Mutations in an antibody Fv against a winged helix DNA-binding protein

The target is a winged helix DNA-binding protein from Actinomycetes.

Target sequence (residues cited without a prefix): MDDFPSALMVLHRELRGIYAATARRFGLTAQQVELLCLLGGRSPSLGELAAMLGCDKTNITGMVDRLERRELLSRAVDRNDRRVARLSLTAEGKVLSGQLRAAFVEAVAERWGPLDAADIAVVARLATSKSALSEQGDGRQAR

Starting Fv (heavy chain H: and light chain L:, each numbered sequentially): VH: EVTLKESGPALVKPTQTLTLTCTFSGFSVTDLVGGIGWIRQPPGKALEWLANIDDEDDKYYNPSLKNRLTISKDTSKNQVVLTMTNMDPVDTATYYCARILFGSFAVWGQGTMVTVSS VL: DIQMTQSPSSLSASVGDRVTITCLASEDIHNALAWYQQKPGKAPKLLIYAASFLHSGVPSRFSGSGSGTDYTLTISSLQPEDFATYYCQQYDENTWTFGGGTKVEIK

In silico complex, binder last:
């Protein structure tokens, strides 16, 4: 496996497996795991969250409603636009999000670790590289 | 605080059908996030899982008892109902309902003792 | 069907002892494992979920470890209120299976 797109496909498959295993561990869906991890300290709108998870607003609303009934999320009106609801983790949701992230770190270490600093630096550099098209499209859907 | 309470007959004759209900406070049966499960324990013996139902109405049964069990939601009474057919004296046990959180049974009712004898 | 083998079936220990209880799964359960404590005449109480995370209000002397098929509950310094029966339970692949239990008795 010598080319970069093929390597990315393998890494994606491995990460999808780790998300699936973490979801099984906590009795959640993979999307719920991703949602709870993404919210750490953030307060996105429903539209922003849908864009981050790559699904439509209707699907996100159902998942958010379920997690809110579980008291893992709460809604608050946006300070600048009262028609916009912002989502944040509750105290219980923050505890769970931390546990999910700890489990994810363990799974990554079990699969690949320890990694040397050069490998980490390459992955980190690529992960922080930005696409002008992607940034413009995603950043403007927040409402 | 979520609480659960089992109700049903204390005595059942062999071959009869047992019907148990789980009543819970603070939640609607349509909002069973995480789900509700039934577990039994014969006197002096280990816990045995029976059936689970989740908020999407997916149902799961212990394979060794699957043909005898039915779990359902009763929205009009805000209850989860378990039926078990063809009762036998070996089915004498304490029956629990429990709320499922994160895959595990996080909140249990007190249990109800069901004796099967003629 | 996933089988859970719990050992020992019983043990005797003194206050202050370190106690370990093991569960072996018949196949990988992906850390989908819970531990419960049950006192006579009472319903079980959840101690640990997801193999290693303490349920709210559970004392820190309880810990869970393991992965794959092998899991352990540890009580680092046994207290008088810890004499009880302990159960493991897997919740992988839409099945729920309990171990046979471990009775912890005062020596």
């Amino acid at each position: 496996m010598d080319d970069f797109p093929s390597a990315l496909m393998v890494l994606h498959r491995e990460l999808r497996g780790i998300y699936a295993a973490t979801a099984r561990r906590f009795g959640l869906t993979a999307q719920q795991v991703e949602l709870l991890c993404l919210l750490g300290g953030r307060s996105p709108s429903l539209g922003e969250l849908a864009a981050m998870l790559g699904c439509d607003k209707t699907n996100i609303t159902g998942m958010v409603d379920r997690l809110e009934r579980r008291e893992l999320l709460s809604r608050a009106v946006d300070r600048n636009d009262r028609r916009v609801a912002r989502l944040s983790l509750t105290a219980e949701g923050k505890v769970l999000s931390g546990q999910l992230r700890a489990a994810f770190v363990e799974a990554v270490a079990e699969r690949w670790g320890p990694l040397d600093a050069a490998d980490i630096a390459v992955v980190a550099r690529l992960a922080t590289s930005k696409s002008a098209l992607s940034e413009q499209g995603d950043g403007r859907q927040a409402r | 605080e979520v609480t659960l309470k089992e109700s049903g007959p204390a005595l059942v004759k062999p071959t009869q059908t047992l019907t148990l209900t789980c009543t819970f406070s603070g939640f609607s049966v349509t909002d069973l996030v995480g789900g509700i499960g039934w577990i039994r324990q014969p006197p002096g013996k280990a816990l045995e899982w029976l059936a689970n139902i989740d908020d999407e109405d997916d149902k799961y049964y212990n394979p060794s008892l699957k043909n005898r069990l039915t779990i359902s939601k009763d929205t009009s009474k805000n209850q989860v109902v378990l039926t078990m057919t063809n009762m036998d004296p070996v089915d004498t046990a304490t029956y629990y309902c429990a709320r499922i959180l994160f895959g595990s049974f996080a909140v249990w009712g007190q249990g109800t003792m069901v004796t099967v004898s003629s | 069907d996933i089988q859970m083998t719990q050992s020992p079936s019983s043990l005797s220990a003194s206050v202050g002892d370190r106690v370990t209880i093991t569960c072996l799964a018949s196949e990988d359960i992906h850390n989908a494992l819970a531990w419960y404590q049950q006192k006579p005449g009472k319903a079980p109480k959840l101690l640990i979920y997801a193999a290693s995370f303490l349920h709210s209000g559970v004392p820190s002397r309880f810990s869970g470890s393991g992965s794959g098929t092998d899991y352990t509950l540890t009580i680092s310094s046994l207290q008088p209120e810890d004499f009880a029966t302990y159960y493991c339970q897997q919740y992988d692949e839409n099945t729920w299976t309990f171990g046979g239990g471990t009775k912890v008795e005062i020596k």

All structures and effects described here are computed predictions, and none has been checked by experiment.

Step 1. H:F102Y/L:H30N/L:A32Y is applied to the starting design, the current lead. H:F102 rests against target R70, L72 and L96, L:H30 hydrogen-bonds to R24, and L:A32 grazes R24 and R25. The combination is predicted to weaken binding greatly. No reliable complex emerges, so the loss cannot be traced to one mutation.

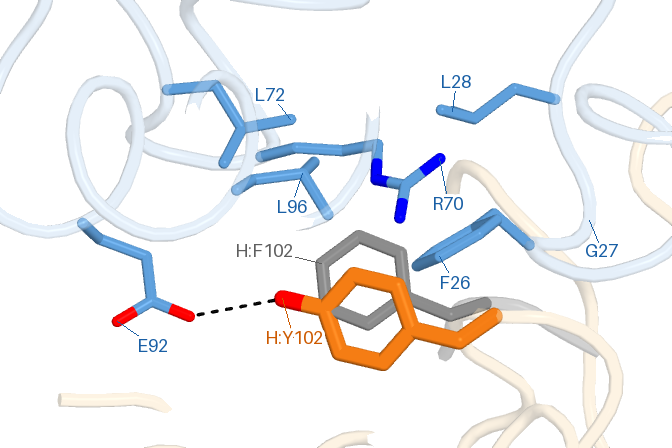
H:F102Y near R70, L72 and L96, with the old side chain gray, the new one orange and target residues blue. Here and below, any dashes link polar atoms that lie close in one sampled model; only those that persist from model to model count as bonds in the text.

Step 2. H:R99Y/L:F53M/L:D92S replaces an arginine close to the like-charged R70, a ring lying against F26 and Q99, and an aspartate paired with R24. Predicted binding weakens sharply, and the Fv's placement is uncertain. Any relief of repulsion may be outweighed by the other changes.

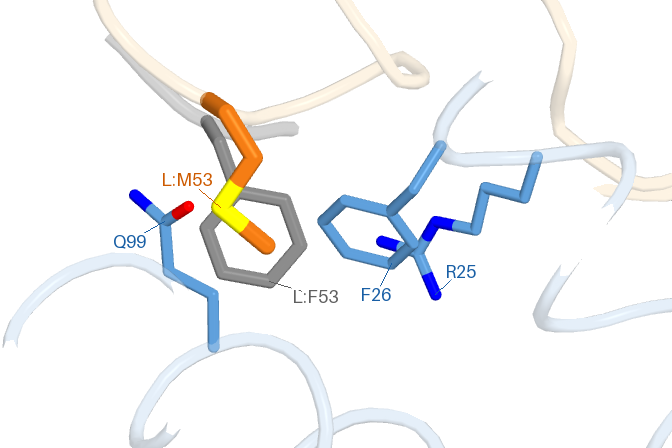
L:F53M beside target R25, F26 and Q99.

Step 3. H:D31S/L:H30Y/L:S52Y/L:Y91D alters, respectively, a contact with R69 and hydrogen bonds to R24, R25 and the R25 backbone. The set is predicted to weaken binding severely. There is no dependable structure to interpret, though losing the L:Y91 ring from against R25 is one plausible cost.

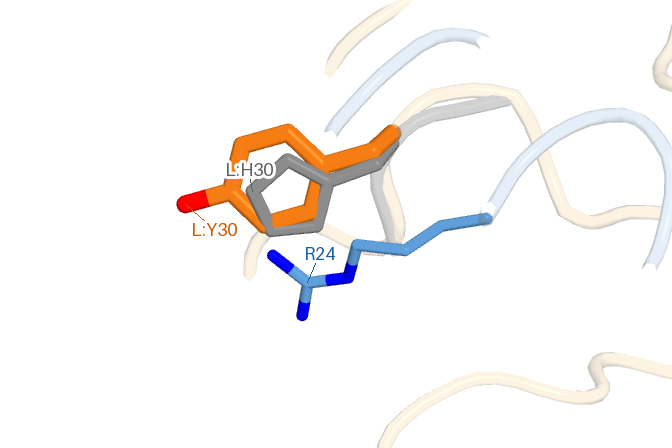
L:H30Y near target R24, with the variant overlaid on the earlier design's pose.

Step 4. H:D55W/H:F102W/L:H30Y puts larger aromatics in place of residues that form a salt bridge with R66, contact R70, L72 and L96, and hydrogen-bond to R24. Modelled binding is much weaker. The geometry is unresolved, but added bulk and the missing negative charge could both contribute.

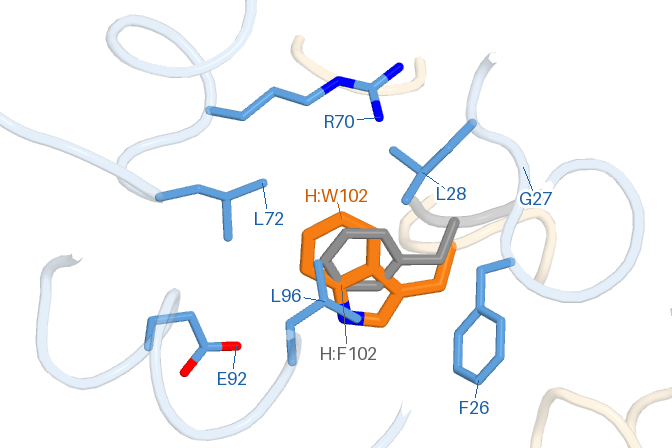
H:F102W among target residues including R70, L72 and L96.

Step 5. H:F102M alone exchanges the ring against R70, L72 and L96 for a flexible hydrophobic chain. It is predicted to weaken binding. Although the new contacts are uncertain, the result suggests that hydrophobicity is not enough here and that a flat ring fits better.

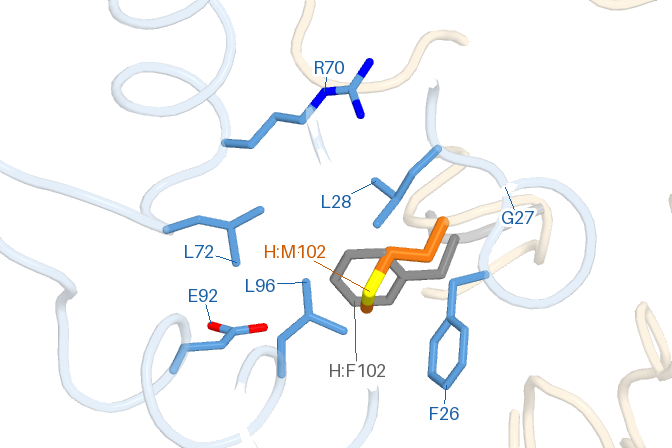
H:F102M with target R70, L72, L96 and their neighbours.

Step 6. H:D31E/L:H30Q/L:A32D/L:Y91Q changes the heavy-chain contact with R69 and light-chain residues facing R24 and R25, including the tyrosine bonded to the R25 backbone. A large weakening of binding is predicted, with no trustworthy arrangement of the chains. Adding an acid near these arginines apparently does not suffice in this combination.

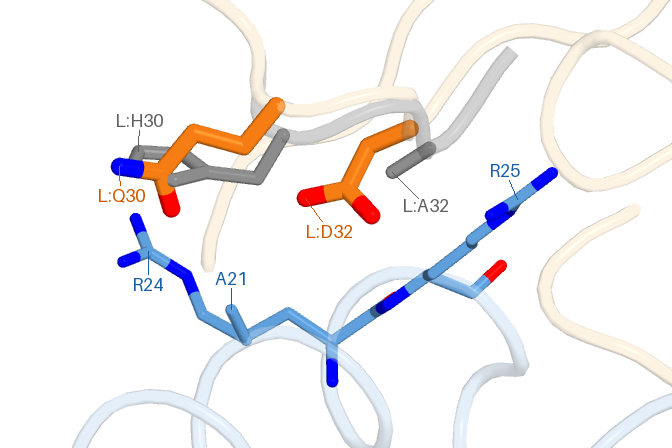
L:H30Q/L:A32D near target A21, R24 and R25, superimposed on the earlier design's pose.

Step 7. L:A32Y by itself enlarges the alanine that just reaches R24 and R25. It is predicted to weaken binding greatly. The complex is poorly defined, but a rigid aromatic ring probably crowds this site. This mutation could account for the loss in step 1.

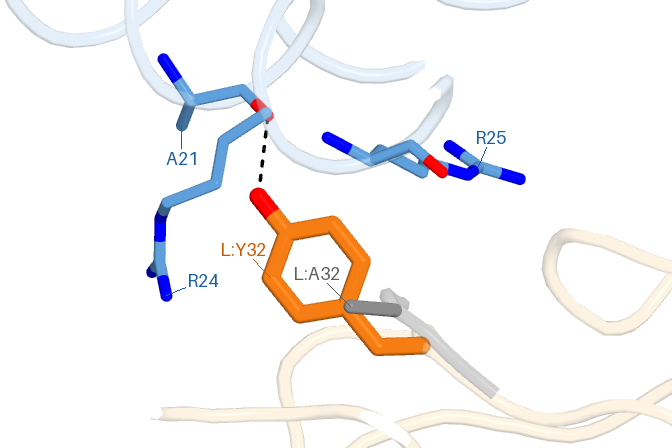
L:A32Y facing target A21, R24 and R25.

Step 8. In L:N31K/L:A32M/L:H55Y/L:D92S, the original L:N31 lies against R25, L:A32 skims R24 and R25, L:H55 has no stable contact, and L:D92 pairs with R24. Predicted binding is essentially unchanged, and the current lead stays. L:K31 forms salt bridges with E106 and E110, and L:M32 meets both arginines. However, R24 loses its salt bridges to L:D92 and L:E93, so gains and losses may cancel.

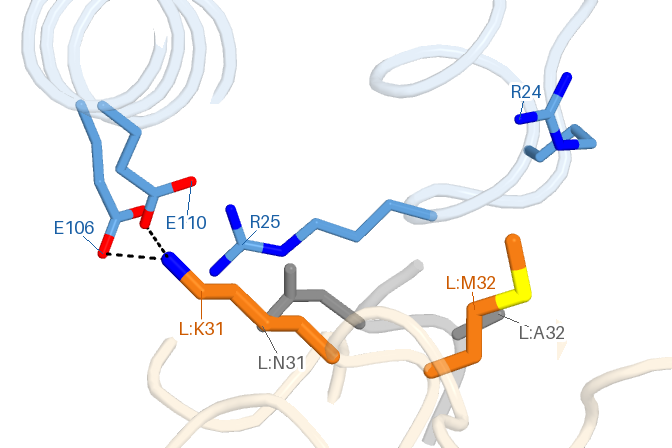
L:N31K/L:A32M with target R24, R25, E106 and E110.

Step 9. L:N31K alone replaces the asparagine against R25. It is predicted to strengthen binding, and the variant becomes the current lead. The lysine keeps the R25 contact and bridges to E106 and E110, about one helical turn apart. Their attraction likely outweighs repulsion from R25. The other mutations in step 8 therefore appear, collectively, to have masked this benefit.

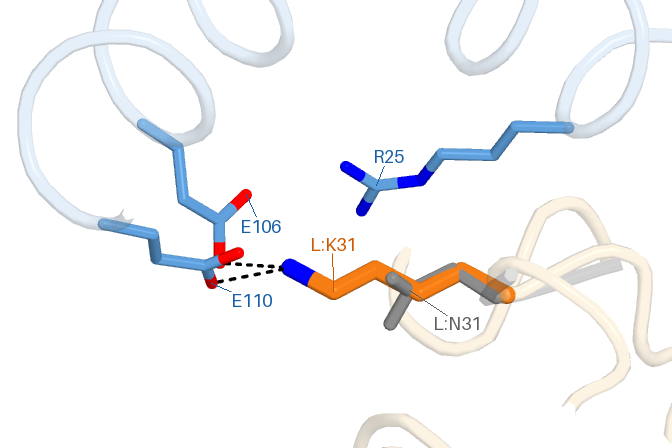
L:N31K alongside target R25, E106 and E110.

Step 10. H:T30S/H:I36V/L:A32V changes two heavy-chain residues without persistent target contacts and the alanine at the edge of R24 and R25. The set is predicted to weaken binding. L:V32 contacts both arginines, but L:H30 packing against R24, the L:S52 hydrogen bond to R25 and a salt bridge from H:D55 to R69 disappear. The branched valine may shift the fit, although its effect is not isolated.

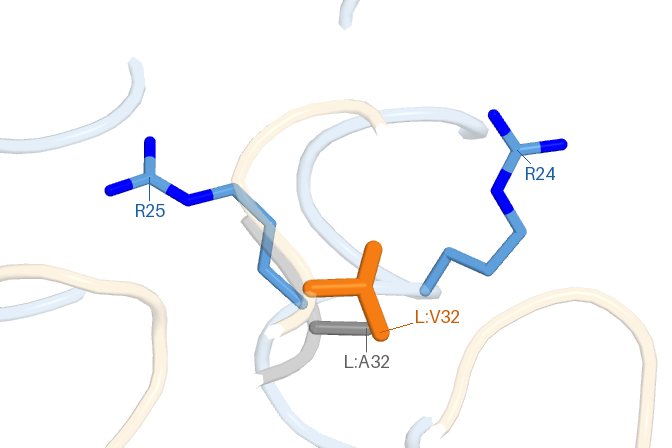
L:A32V next to target R24 and R25.

Step 11. H:V33K/L:Y49T/L:F53M replaces a valine against R70 and two rings against F26. Both rings also engage Q99, the framework residue L:Y49 through a hydrogen bond. Binding is predicted to be far weaker, and no clear docking is obtained. Stripping aromatic cover from F26 and placing a positive charge beside R70 are both plausible causes.

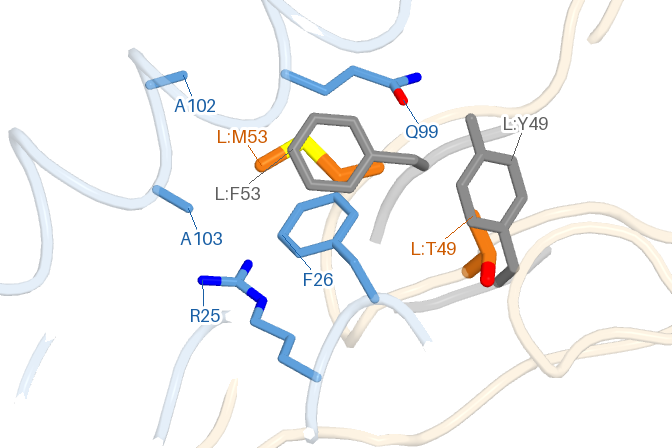
L:Y49T/L:F53M around target F26, Q99, A102 and A103.

Step 12. H:T30E/H:G34E/H:L101K/H:G103K adds acids to CDR-H1 and lysines to CDR-H3. H:T30 and H:L101 have no lasting contacts, while H:G34 only brushes R70, as H:G103 does F26 and G27. The mutations are predicted to strengthen binding, and all enter the current lead. H:E34 forms a salt bridge with R70, as does H:K101 with E92. H:K103 lies against G27, and H:E30 lightly touches R69. Matching local charges likely helps, though no single mutation can be credited.

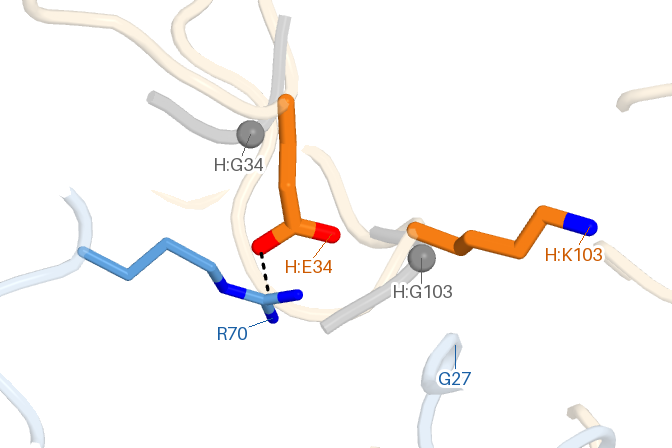
H:G34E/H:G103K with target R70 and G27.

Step 13. L:A32L/L:A50Y/L:F53L acts around R25 and F26. L:A32 is marginally in contact with R24 and R25, L:A50 sits against R25 and F26 with a backbone hydrogen bond to R25, and L:F53 covers F26, Q99, A102 and A103. Predicted binding weakens drastically. Without a credible structure the cause stays open, but tyrosine may not fit the close quarters of L:A50.

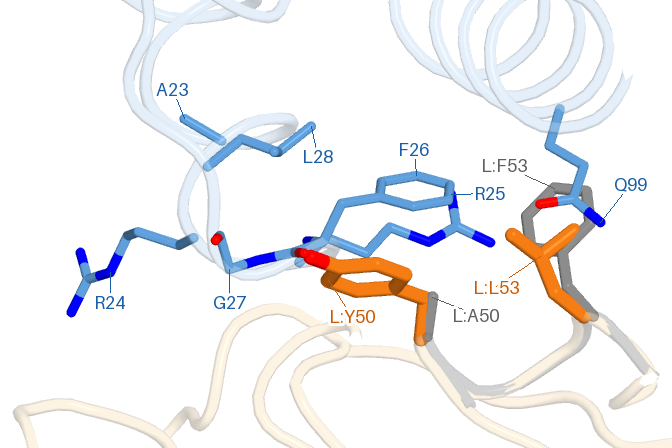
L:A50Y/L:F53L near target R25, F26 and Q99, placed on the earlier design's pose.

Step 14. L:H30D substitutes an acid for the histidine that touches and hydrogen-bonds to R24. Binding is predicted to stay about the same, and the mutation is not kept. L:D30 gains a salt bridge with R24 while L:D92 and L:E93 lose theirs, suggesting that the arginine merely changes partners.

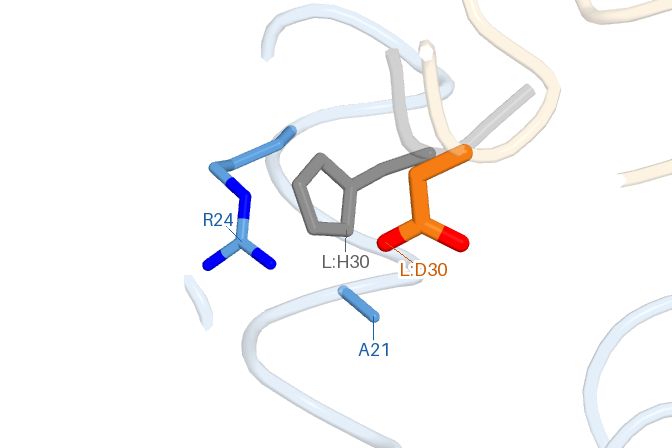
L:H30D beside target A21 and R24.

Step 15. H:F102Y adds a hydroxyl to the ring that now contacts L28, R70, L72 and L96. There is little change in predicted binding, so the current lead stands. The tyrosine hydrogen-bonds to E92 and remains against L96 but gives up the other packing, apparently an even trade.

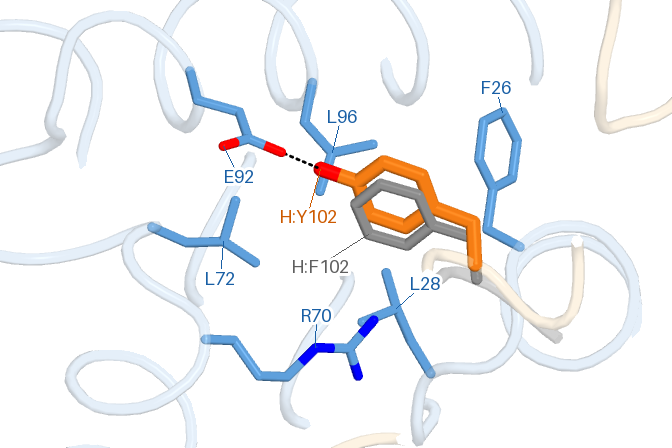
H:F102Y amid target L28, R70, L72, E92 and L96.

Step 16. H:F27A removes a CDR-H1 ring that only grazes E71. Modelled binding holds roughly level, and the phenylalanine is retained. Alanine makes no consistent target contact, which suggests that the contact with E71 contributes little.

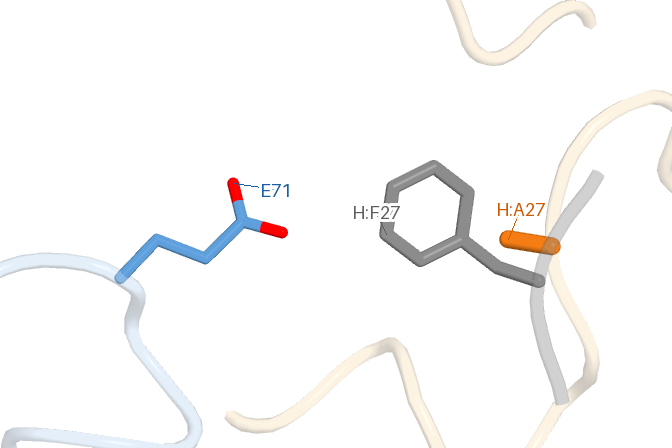
H:F27A near target E71.

Step 17. H:F102Y/L:A32E/L:H55Y changes the ring against L28, R70, L72 and L96, the alanine bordering R24 and R25, and a histidine with no stable contact. The combination is predicted to strengthen binding and becomes the current lead. H:Y102 again bonds to E92, and L:E32 lies against both arginines without a salt bridge. L:Y55 makes no lasting contact, but the neighbouring L:L54 backbone gains a hydrogen bond to Q99. L:H30 loses its hold on R24, and L:S52 its bond to R25. Since H:F102Y alone is neutral, the gain probably involves the light-chain mutations, perhaps because a flexible acid suits the positive surroundings.

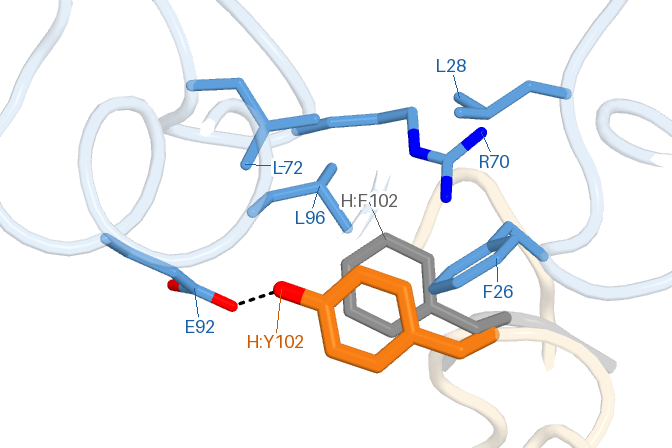
H:F102Y with target E92, L96 and surrounding residues.

The step 17 design is the best overall and is predicted to bind far more strongly than the start, with a confidently modelled interface. It carries H:T30E/H:G34E/H:L101K/H:F102Y/H:G103K and L:N31K/L:A32E/L:H55Y.

Final sequence: VH: EVTLKESGPALVKPTQTLTLTCTFSGFSVEDLVEGIGWIRQPPGKALEWLANIDDEDDKYYNPSLKNRLTISKDTSKNQVVLTMTNMDPVDTATYYCARIKYKSFAVWGQGTMVTVSS VL: DIQMTQSPSSLSASVGDRVTITCLASEDIHKELAWYQQKPGKAPKLLIYAASFLYSGVPSRFSGSGSGTDYTLTISSLQPEDFATYYCQQYDENTWTFGGGTKVEIK

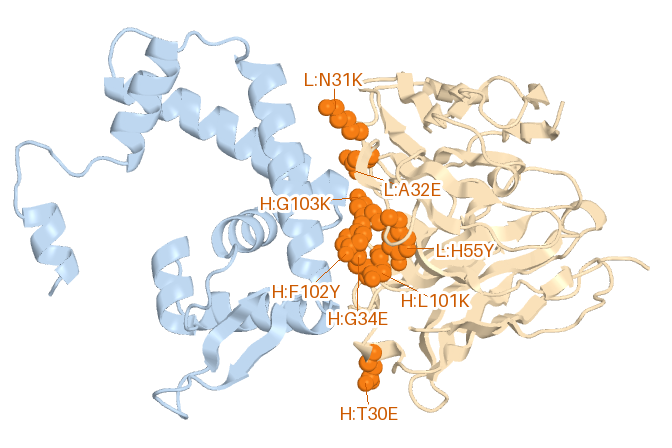
The whole final complex, with the target pale blue, the binder pale orange and side chains that differ from the start as orange spheres.

For this target, the predictions favor charges matched to each local patch. The basic group of R66, R69 and R70 takes acids at H:34, H:55 and H:56, with H:V33 packed against all three arginines. Target acids take lysines, at H:101 for E92 and at L:31 for E106 and E110. L:N31K is the only gain shown by a mutation in isolation.

They also favor keeping the close packing around R25, F26 and Q99, with aromatics at L:49, L:53 and L:91 and a small residue at L:50, although that evidence comes from combined mutations. H:102, against L96, is best served by phenylalanine or tyrosine. L:32 accommodates alanine and, in combination, the flexible glutamate or methionine.

The changes to avoid are tyrosine at L:32, methionine at H:102, and sets that remove the light-chain aromatics or place a lysine at H:33. A new salt bridge is expected to add little when, as with L:H30D at R24, it displaces existing ones.